Researcher: How does a minibinder grip a site where charged side chains, exposed backbone and a few oily groups lie together on loops and helices? The target is a DUF3574 domain-containing protein from Planctomycetia.

Target sequence: MKRKGRRRQSSERVVECSFFIPIRRDANLSDGLPHGSKAWEQLDKAVYDLFEGMTAAPGYHRGFYRDPDTGQRVDDESRQFIVAVPESRLDELRQVLADACGWFFQKCIYLSIAGQVEFVKKP

Starting binder: NEFDDEYVVFEILEEDEDDVLVLITFYSEPPESATKKVSKETLDRIISNYKDTGYPVEIIYKDEQ

In silico complex, binder last:
Amino acid sequence: MKRKGRRRQSSERVVECSFFIPIRRDANLSDGLPHGSKAWEQLDKAVYDLFEGMTAAPGYHRGFYRDPDTGQRVDDESRQFIVAVPESRLDELRQVLADACGWFFQKCIYLSIAGQVEFVKKP
Amino acid sequence: NEFDDEYVVFEILEEDEDDVLVLITFYSEPPESATKKVSKETLDRIISNYKDTGYPVEIIYKDEQ
């Protein structure tokens, strides 16, 4: 007989999460210069310490969005990261990304949790 | 990678009552530079961001009028 649903008391469902971080500081709010290795290493360490793994997708991902303050289109290039997170630990990922807003000088970070989109903001 | 000497230099080129013309050079690999005219408040915020992410910051002042 098949186990009930996607969850068990002693075993927790793991969900695929992905998030995107622009490779450069914002040219209007900051200087437009690329992030240094310390910020990326800090992210890698924080995710590794909590979830023991993360995949960085190869290459950069071009995107665009409307700036909510100005209404203008913003084009960017971002790195995508994929991490498998137990469902009960999603808030830990949210906290890392909230901290990462400071490391990467971002208003928020785009987070997808099993296809559901959030924008994680600095606390 | 195994030895990370990244740092940033802010060269203050001109300073008005409220605004600063600054040359920012981030010494990464490869180094990149940007010249911006920003408020003093904005400059302080940018400097603080580099410091908070762990980069040494050097500030160089030119003559001001």
């Amino acid at each position: 007989m098949k186990r009930k649903g996607r969850r068990r008391q002693s075993s927790e469902r793991v969900v695929e999460c992905s998030f995107f971080i622009p490779i450069r500081r914002d040219a209007n709010l900051s200087d437009g210069l690329p992030h240094g290795s310390k910020a990326w290493e800090q992210l890698d360490k924080a995710v590794y310490d909590l979830f023991e793994g993360m995949t960085a997708a190869p290459g950069y991902h071009r995107g665009f969005y409307r700036d909510p303050d100005t209404g203008q289109r913003v084009d960017d290039e971002s790195r995508q990261f994929i991490v498998a997170v137990p469902e009960s630990r999603l808030d830990e990922l949210r906290q890392v990304l909230a901290d990462a807003c400071g490391w990467f000088f971002q208003k928020c970070i785009y987070l997808s949790i099993a296809g559901q989109v959030e924008f994680v903001k600095k606390p | 990678n195994e030895f990370d000497d990244e740092y940033v230099v802010f060269e203050i080129l001109e300073e008005d009552e409220d605004d600063v013309l600054v040359l920012i050079t981030f010494y990464s690999e490869p180094p990149e530079s940007a010249t911006k005219k920003v408020s003093k408040e904005t400059l302080d915020r940018i400097i603080s961001n580099y410091k908070d992410t762990g980069y040494p910051v050097e500030i160089i002042y030119k003559d001001e009028q």

Modeller: It must repay the cost of stripping water from polar groups. Every structure here is computed, and every verdict on binding is a prediction, not a measurement.

Researcher: Binder loop residue E6 touches target G36 and hydrogen-bonds to target S37, backbone included. Does E6R weaken or strengthen the grip?

Modeller: It weakens the predicted grip greatly, leaving no reliable pose. Glutamate probably accepts hydrogen bonds at the start of a target helix, which a positive donor like arginine cannot do.

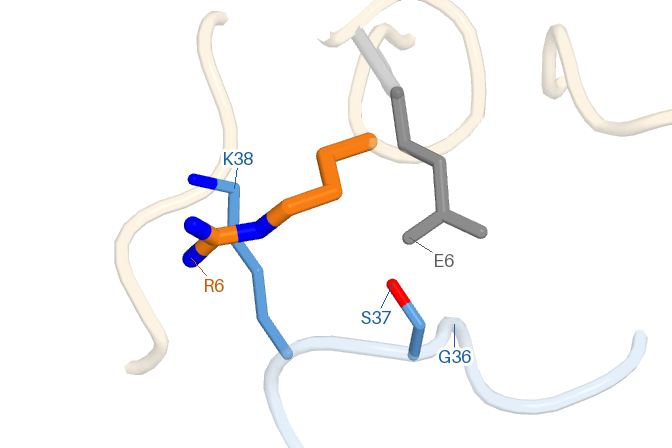
E6R on the earlier pose near target G36, S37 and K38, with the old side chain gray, the new one orange and target residues blue. In every panel, a dashed line is a polar contact in that particular model; the text counts only contacts that most of the models share.

Researcher: Binder loop residue E2 has no steady contact. Does E2I leave the target bound more firmly?

Modeller: Yes, more firmly in the prediction. I2 rests against target K38 and Q42, and binder F3 gains contacts with target K38, A39 and Q42. Burying nonpolar surface apparently outweighs a lost salt bridge and hydrogen bonds elsewhere. This becomes the working design.

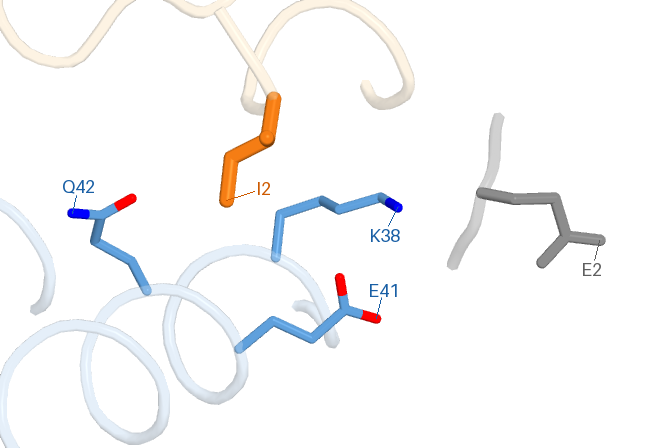
E2I beside target K38, E41 and Q42.

Researcher: Binder F3 now lies against target K38, A39, Q42 and W103, and binder strand residue K36 against target D31. Does the F3N, K36N mutant retain less affinity?

Modeller: Yes, it is predicted to retain less. Both asparagines only graze the target, and binder I2 loses its packing. Removing the ring plausibly undoes that nonpolar cluster, though either edit could contribute.

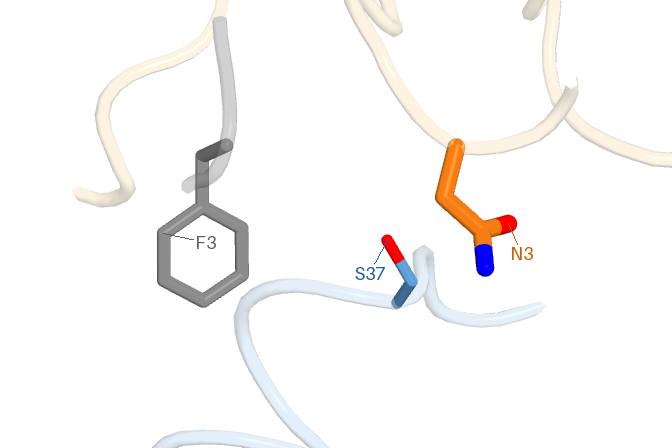
F3N near target S37.

Researcher: In the working design, binder E6 touches target G36 and K38 and bonds to target S37. Could E6R weaken this interaction?

Modeller: Yes, it likely weakens it severely. Again no dependable pose emerges, so I2 apparently cannot compensate for losing the glutamate.

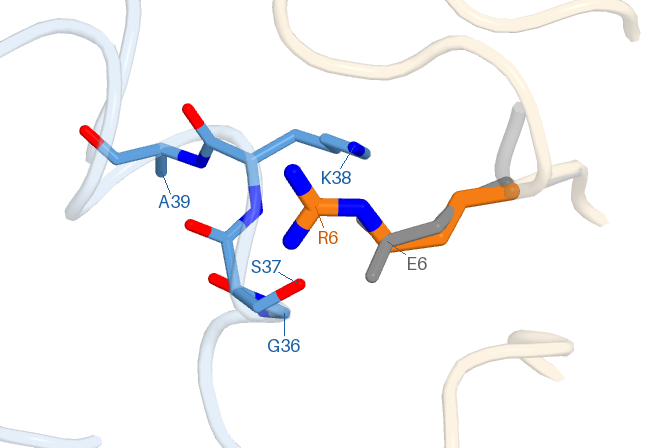
E6R on the earlier pose near target G36, S37, K38 and A39.

Researcher: Binder loop residue D5 forms a salt bridge with target K38. Binder helix residue Y50 hydrogen-bonds to target R25 and D31 and touches target F105. Do D5E and Y50V weaken or strengthen the grip?

Modeller: They weaken it sharply in the model, with no credible pose. D5E keeps its charge while Y50V loses both ring and hydroxyl, so I suspect the latter, without proof.

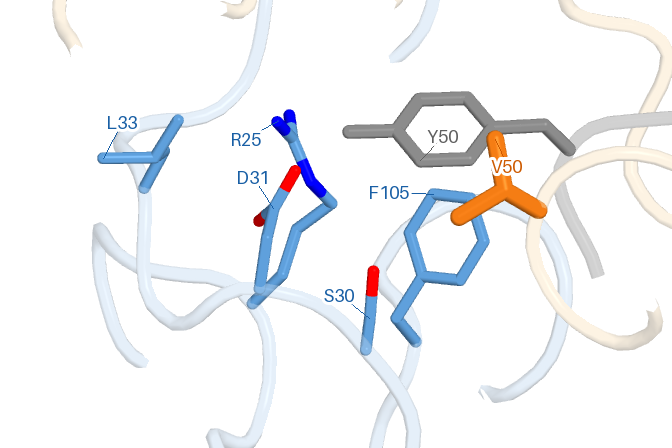
Y50V with target R25, S30, D31, L33 and F105.

Researcher: Binder strand residue F26 covers target R25 and G36, while binder E6 bonds to target S37. Do E6H and F26I bind the target more firmly?

Modeller: No, far less firmly by prediction, and the pose is uncertain. Histidine lacks glutamate's negative charge, and isoleucine offers the target arginine no flat face. Either could matter.

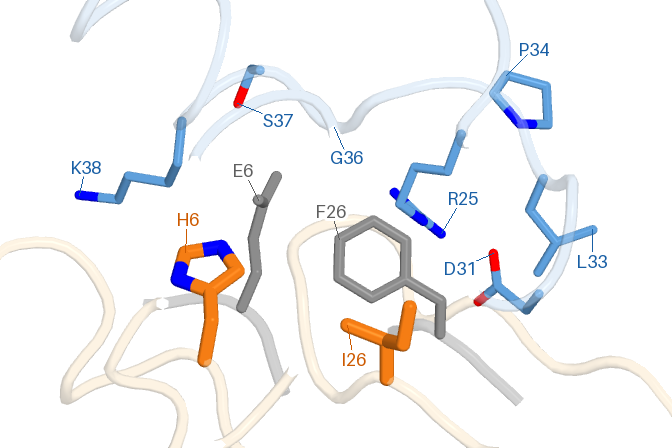
E6H and F26I near target R25, G36, S37 and K38.

Researcher: Binder F26 and Y50 both meet target R25, and Y50 also bonds to target D31. Does the F26E, Y50F mutant retain less affinity?

Modeller: Yes, much less is expected. E26 forms a salt bridge with target R25 but sits near the negative target D31. F50 touches target S30 and F105 without tyrosine's hydrogen bonds. Repulsion and the missing hydroxyl may together outweigh the new bridge.

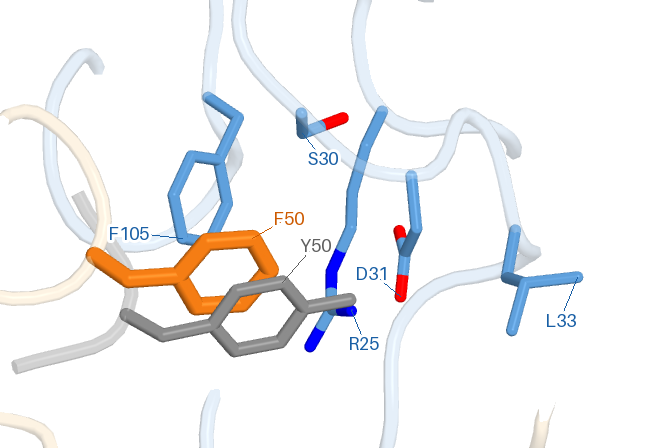
Y50F with target R25, S30, D31, L33 and F105.

Researcher: Binder helix residue T53 hydrogen-bonds to the backbone of target G102, and binder E6 to that of target S37. Could E6I with T53K weaken the interaction?

Modeller: Yes, it likely weakens it greatly, and no trustworthy pose remains. Isoleucine's side chain cannot hydrogen-bond, which might suffice as an explanation, so lysine's effect is unclear.

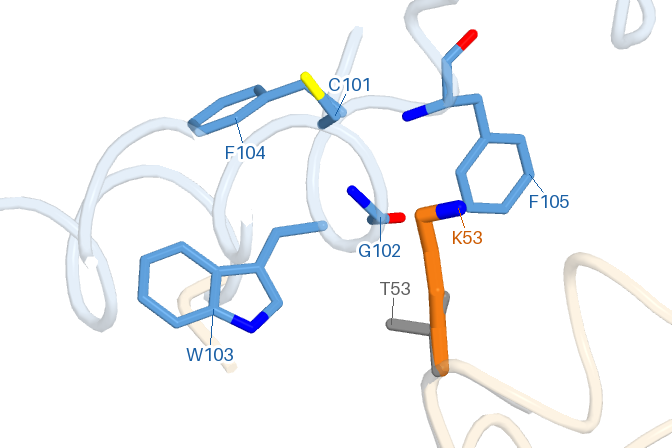
T53K on the earlier pose near target G102, W103 and F105.

Researcher: Binder strand residues I24 and K36 both touch target D31. Do I24E and K36W weaken or strengthen the grip?

Modeller: They weaken the computed grip drastically, with no settled pose. Putting an acid beside that aspartate while removing a positive charge probably creates repulsion, and tryptophan may crowd the loop.

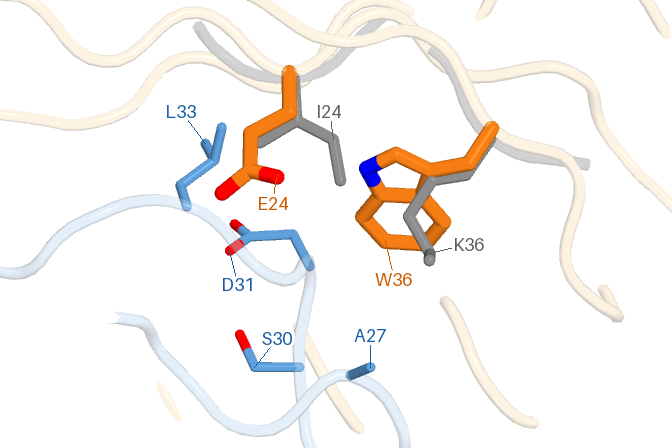
I24E and K36W on the earlier pose near target A27, S30, D31 and L33.

Researcher: Binder T53 bonds to target G102, while binder loop residue D63 has no steady contact. Do T53V and D63E hold the target more firmly?

Modeller: Yes, more firmly, as modelled. V53 nestles against target W103 and F105, and binder Y55 gains a hydrogen bond to target R25. Swapping a hydroxyl for a methyl plausibly suits those rings. E63 still lacks steady contact, making valine the likelier cause, though it is not isolated. Both edits enter the working design.

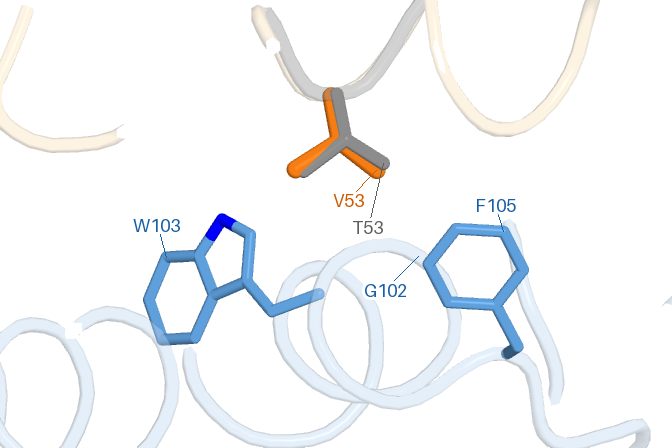
T53V beside target G102, W103 and F105.

Researcher: Binder strand residue T25 has no steady contact, and binder loop residue S28 brushes target G36. Does the T25K, S28D mutant retain less affinity?

Modeller: Yes, far less, the model predicts. K25 finds no partner, while D28 touches target G36 and bonds to the backbone of target S37. Binder I2 and F3 both lose target Q42. Perhaps D28 crowds binder E6, another acid at that backbone.

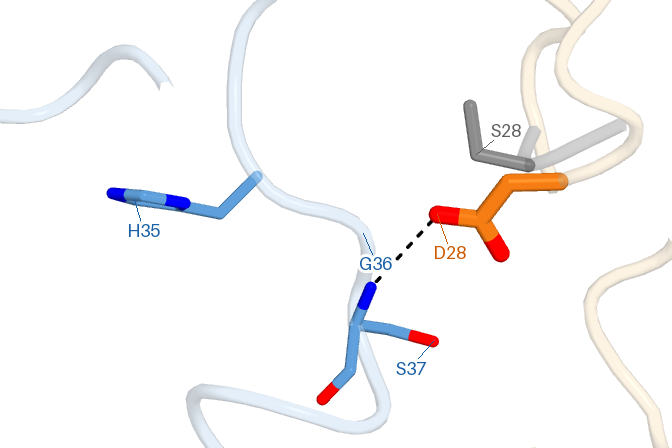
S28D beside target H35, G36 and S37.

Researcher: Neither binder T25 nor binder loop residue P30 steadily touches the target. Could T25K with P30D weaken the interaction?

Modeller: Unlikely; the pair should strengthen it. Neither new residue makes steady contact. Elsewhere binder E6 gains a bond to the backbone of target K38, and binder Y50 loses target R25, but the contacts do not clearly explain the gain. Both edits join the working design. Since the previous mutant shared T25K, S28D looks the likelier problem there.

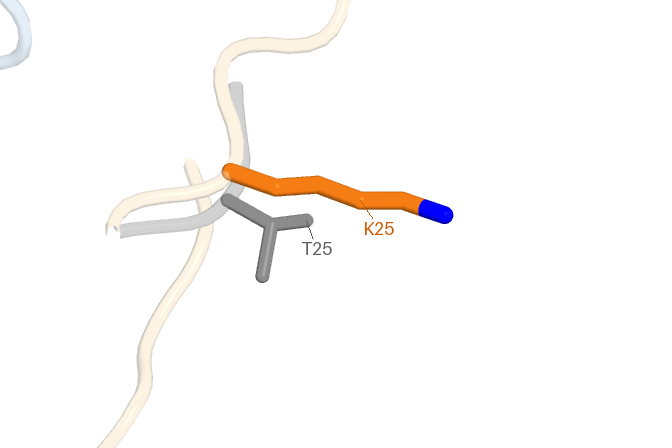
T25K, with no target residue close enough to draw.

Researcher: Binder F3 sits against target K38, A39, Q42 and W103, and binder E6 bonds to the backbone of target S37 and K38. Do F3K and E6D weaken or strengthen the grip?

Modeller: They weaken the predicted grip greatly. The pose shifts and neither new residue holds a contact. Aspartate keeps the charge but may be too short, while lysine loses the ring and could repel target K38.

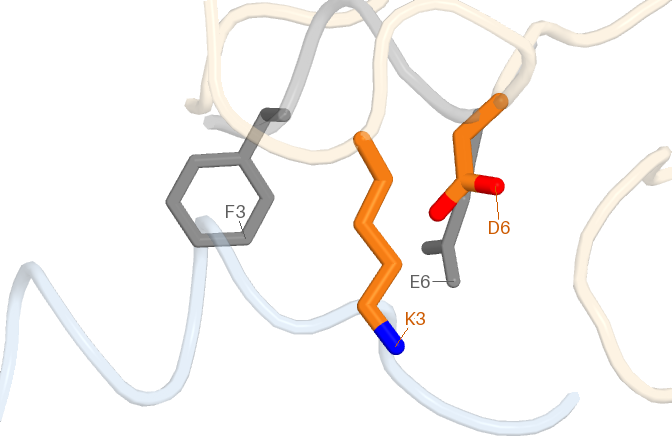
E6D and F3K, with no target residue close enough to draw.

Researcher: On a binder strand, E32 touches target L33 and P34, and A34 touches target D31 and L33. Do E32A and A34N bind the target more firmly?

Modeller: No, about as firmly in the prediction. Both still touch target L33; A32 loses target P34, while N34 bonds to the backbone of target D31. These changes may be minor or may cancel. The working design stays.

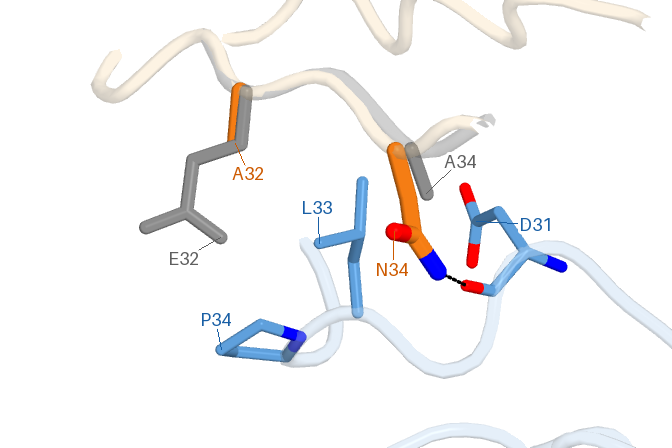
E32A and A34N beside target D31, L33 and P34.

Researcher: Binder Y50 now touches target S30 and F105 and bonds to target D31, while binder E6 holds the start of the target helix. Does the E6S, Y50R mutant retain less affinity?

Modeller: Yes, it is expected to retain far less, with no convincing pose. Serine probably lacks the reach and charge. Arginine might pair with target D31 but could repel target R25. Their effects cannot be separated.

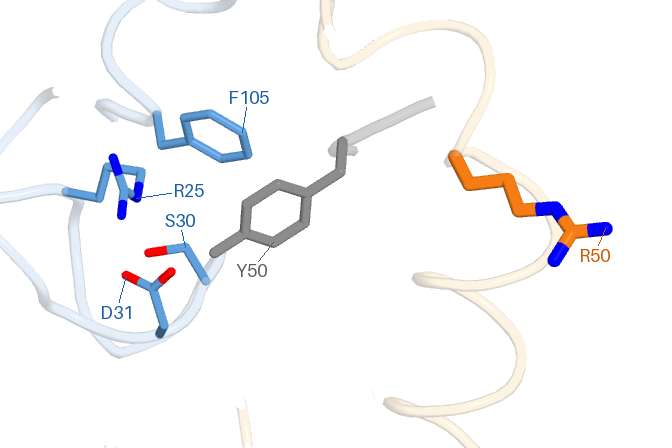
Y50R on the earlier pose near target R25, S30, D31 and F105.

Researcher: Binder K36 now bonds to the backbone of target A27, and binder E6 to that of target S37 and K38. Could E6A with K36Y weaken the interaction?

Modeller: Yes, it likely weakens it severely, leaving the pose unresolved. Alanine cannot make glutamate's bonds, which may mask whatever tyrosine does.

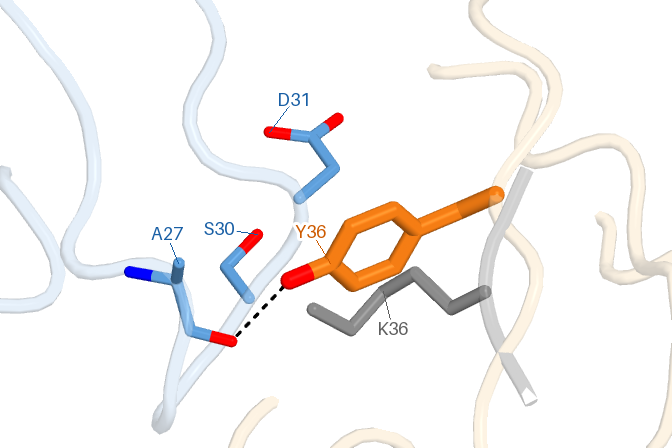
K36Y near target A27, S30 and D31.

Researcher: Binder F26 rests on target R25, and binder helix residue I46 on target L29 and S30. Do F26D and I46K weaken or strengthen the grip?

Modeller: They weaken the modelled grip greatly, and no reliable pose survives. Both replace nonpolar packing with charges that are probably costly to bury.

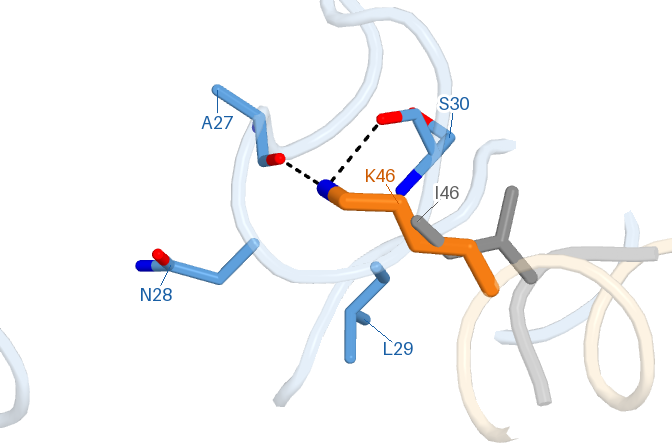
I46K near target A27, N28, L29 and S30.

Researcher: Which design is best overall?

Modeller: The working design with E2I, T25K, P30D, T53V and D63E. It is predicted to bind far better than the start, with a confidently modelled interface.

Final binder: NIFDDEYVVFEILEEDEDDVLVLIKFYSEDPESATKKVSKETLDRIISNYKDVGYPVEIIYKEEQ

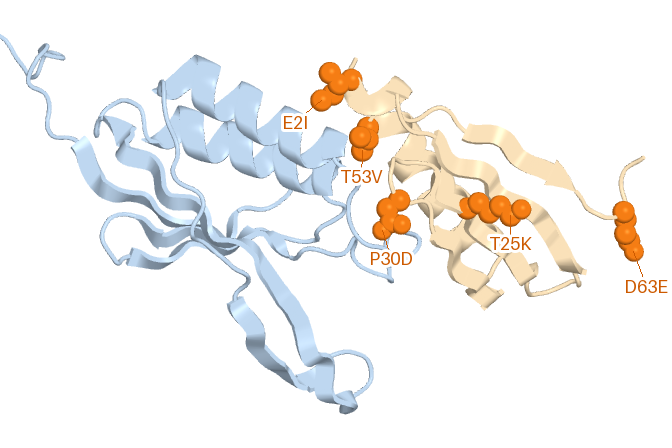
The final complex, with the target pale blue, the binder pale orange and side chains that differ from the start as orange spheres.

Researcher: What does this target want from a binder?

Modeller: The predictions favor glutamate at binder position 6, seemingly for both its charge and its reach to the backbone of target S37 and K38. They favor nonpolar I2 and F3 against that target helix, and a small nonpolar V53 against target W103 and F105.

With evidence only from paired edits, they also favor binder Y50, offering a ring to target F105 and a hydroxyl to target D31, and aromatic binder F26 on target R25. Binder I24, K36 and I46 along that target loop seem worth keeping, while positions 32 and 34 look more tolerant.

They disfavor replacing binder E6, adding acids near target D31 or at binder position 28, and trading nonpolar packing for charge, even when a new salt bridge forms.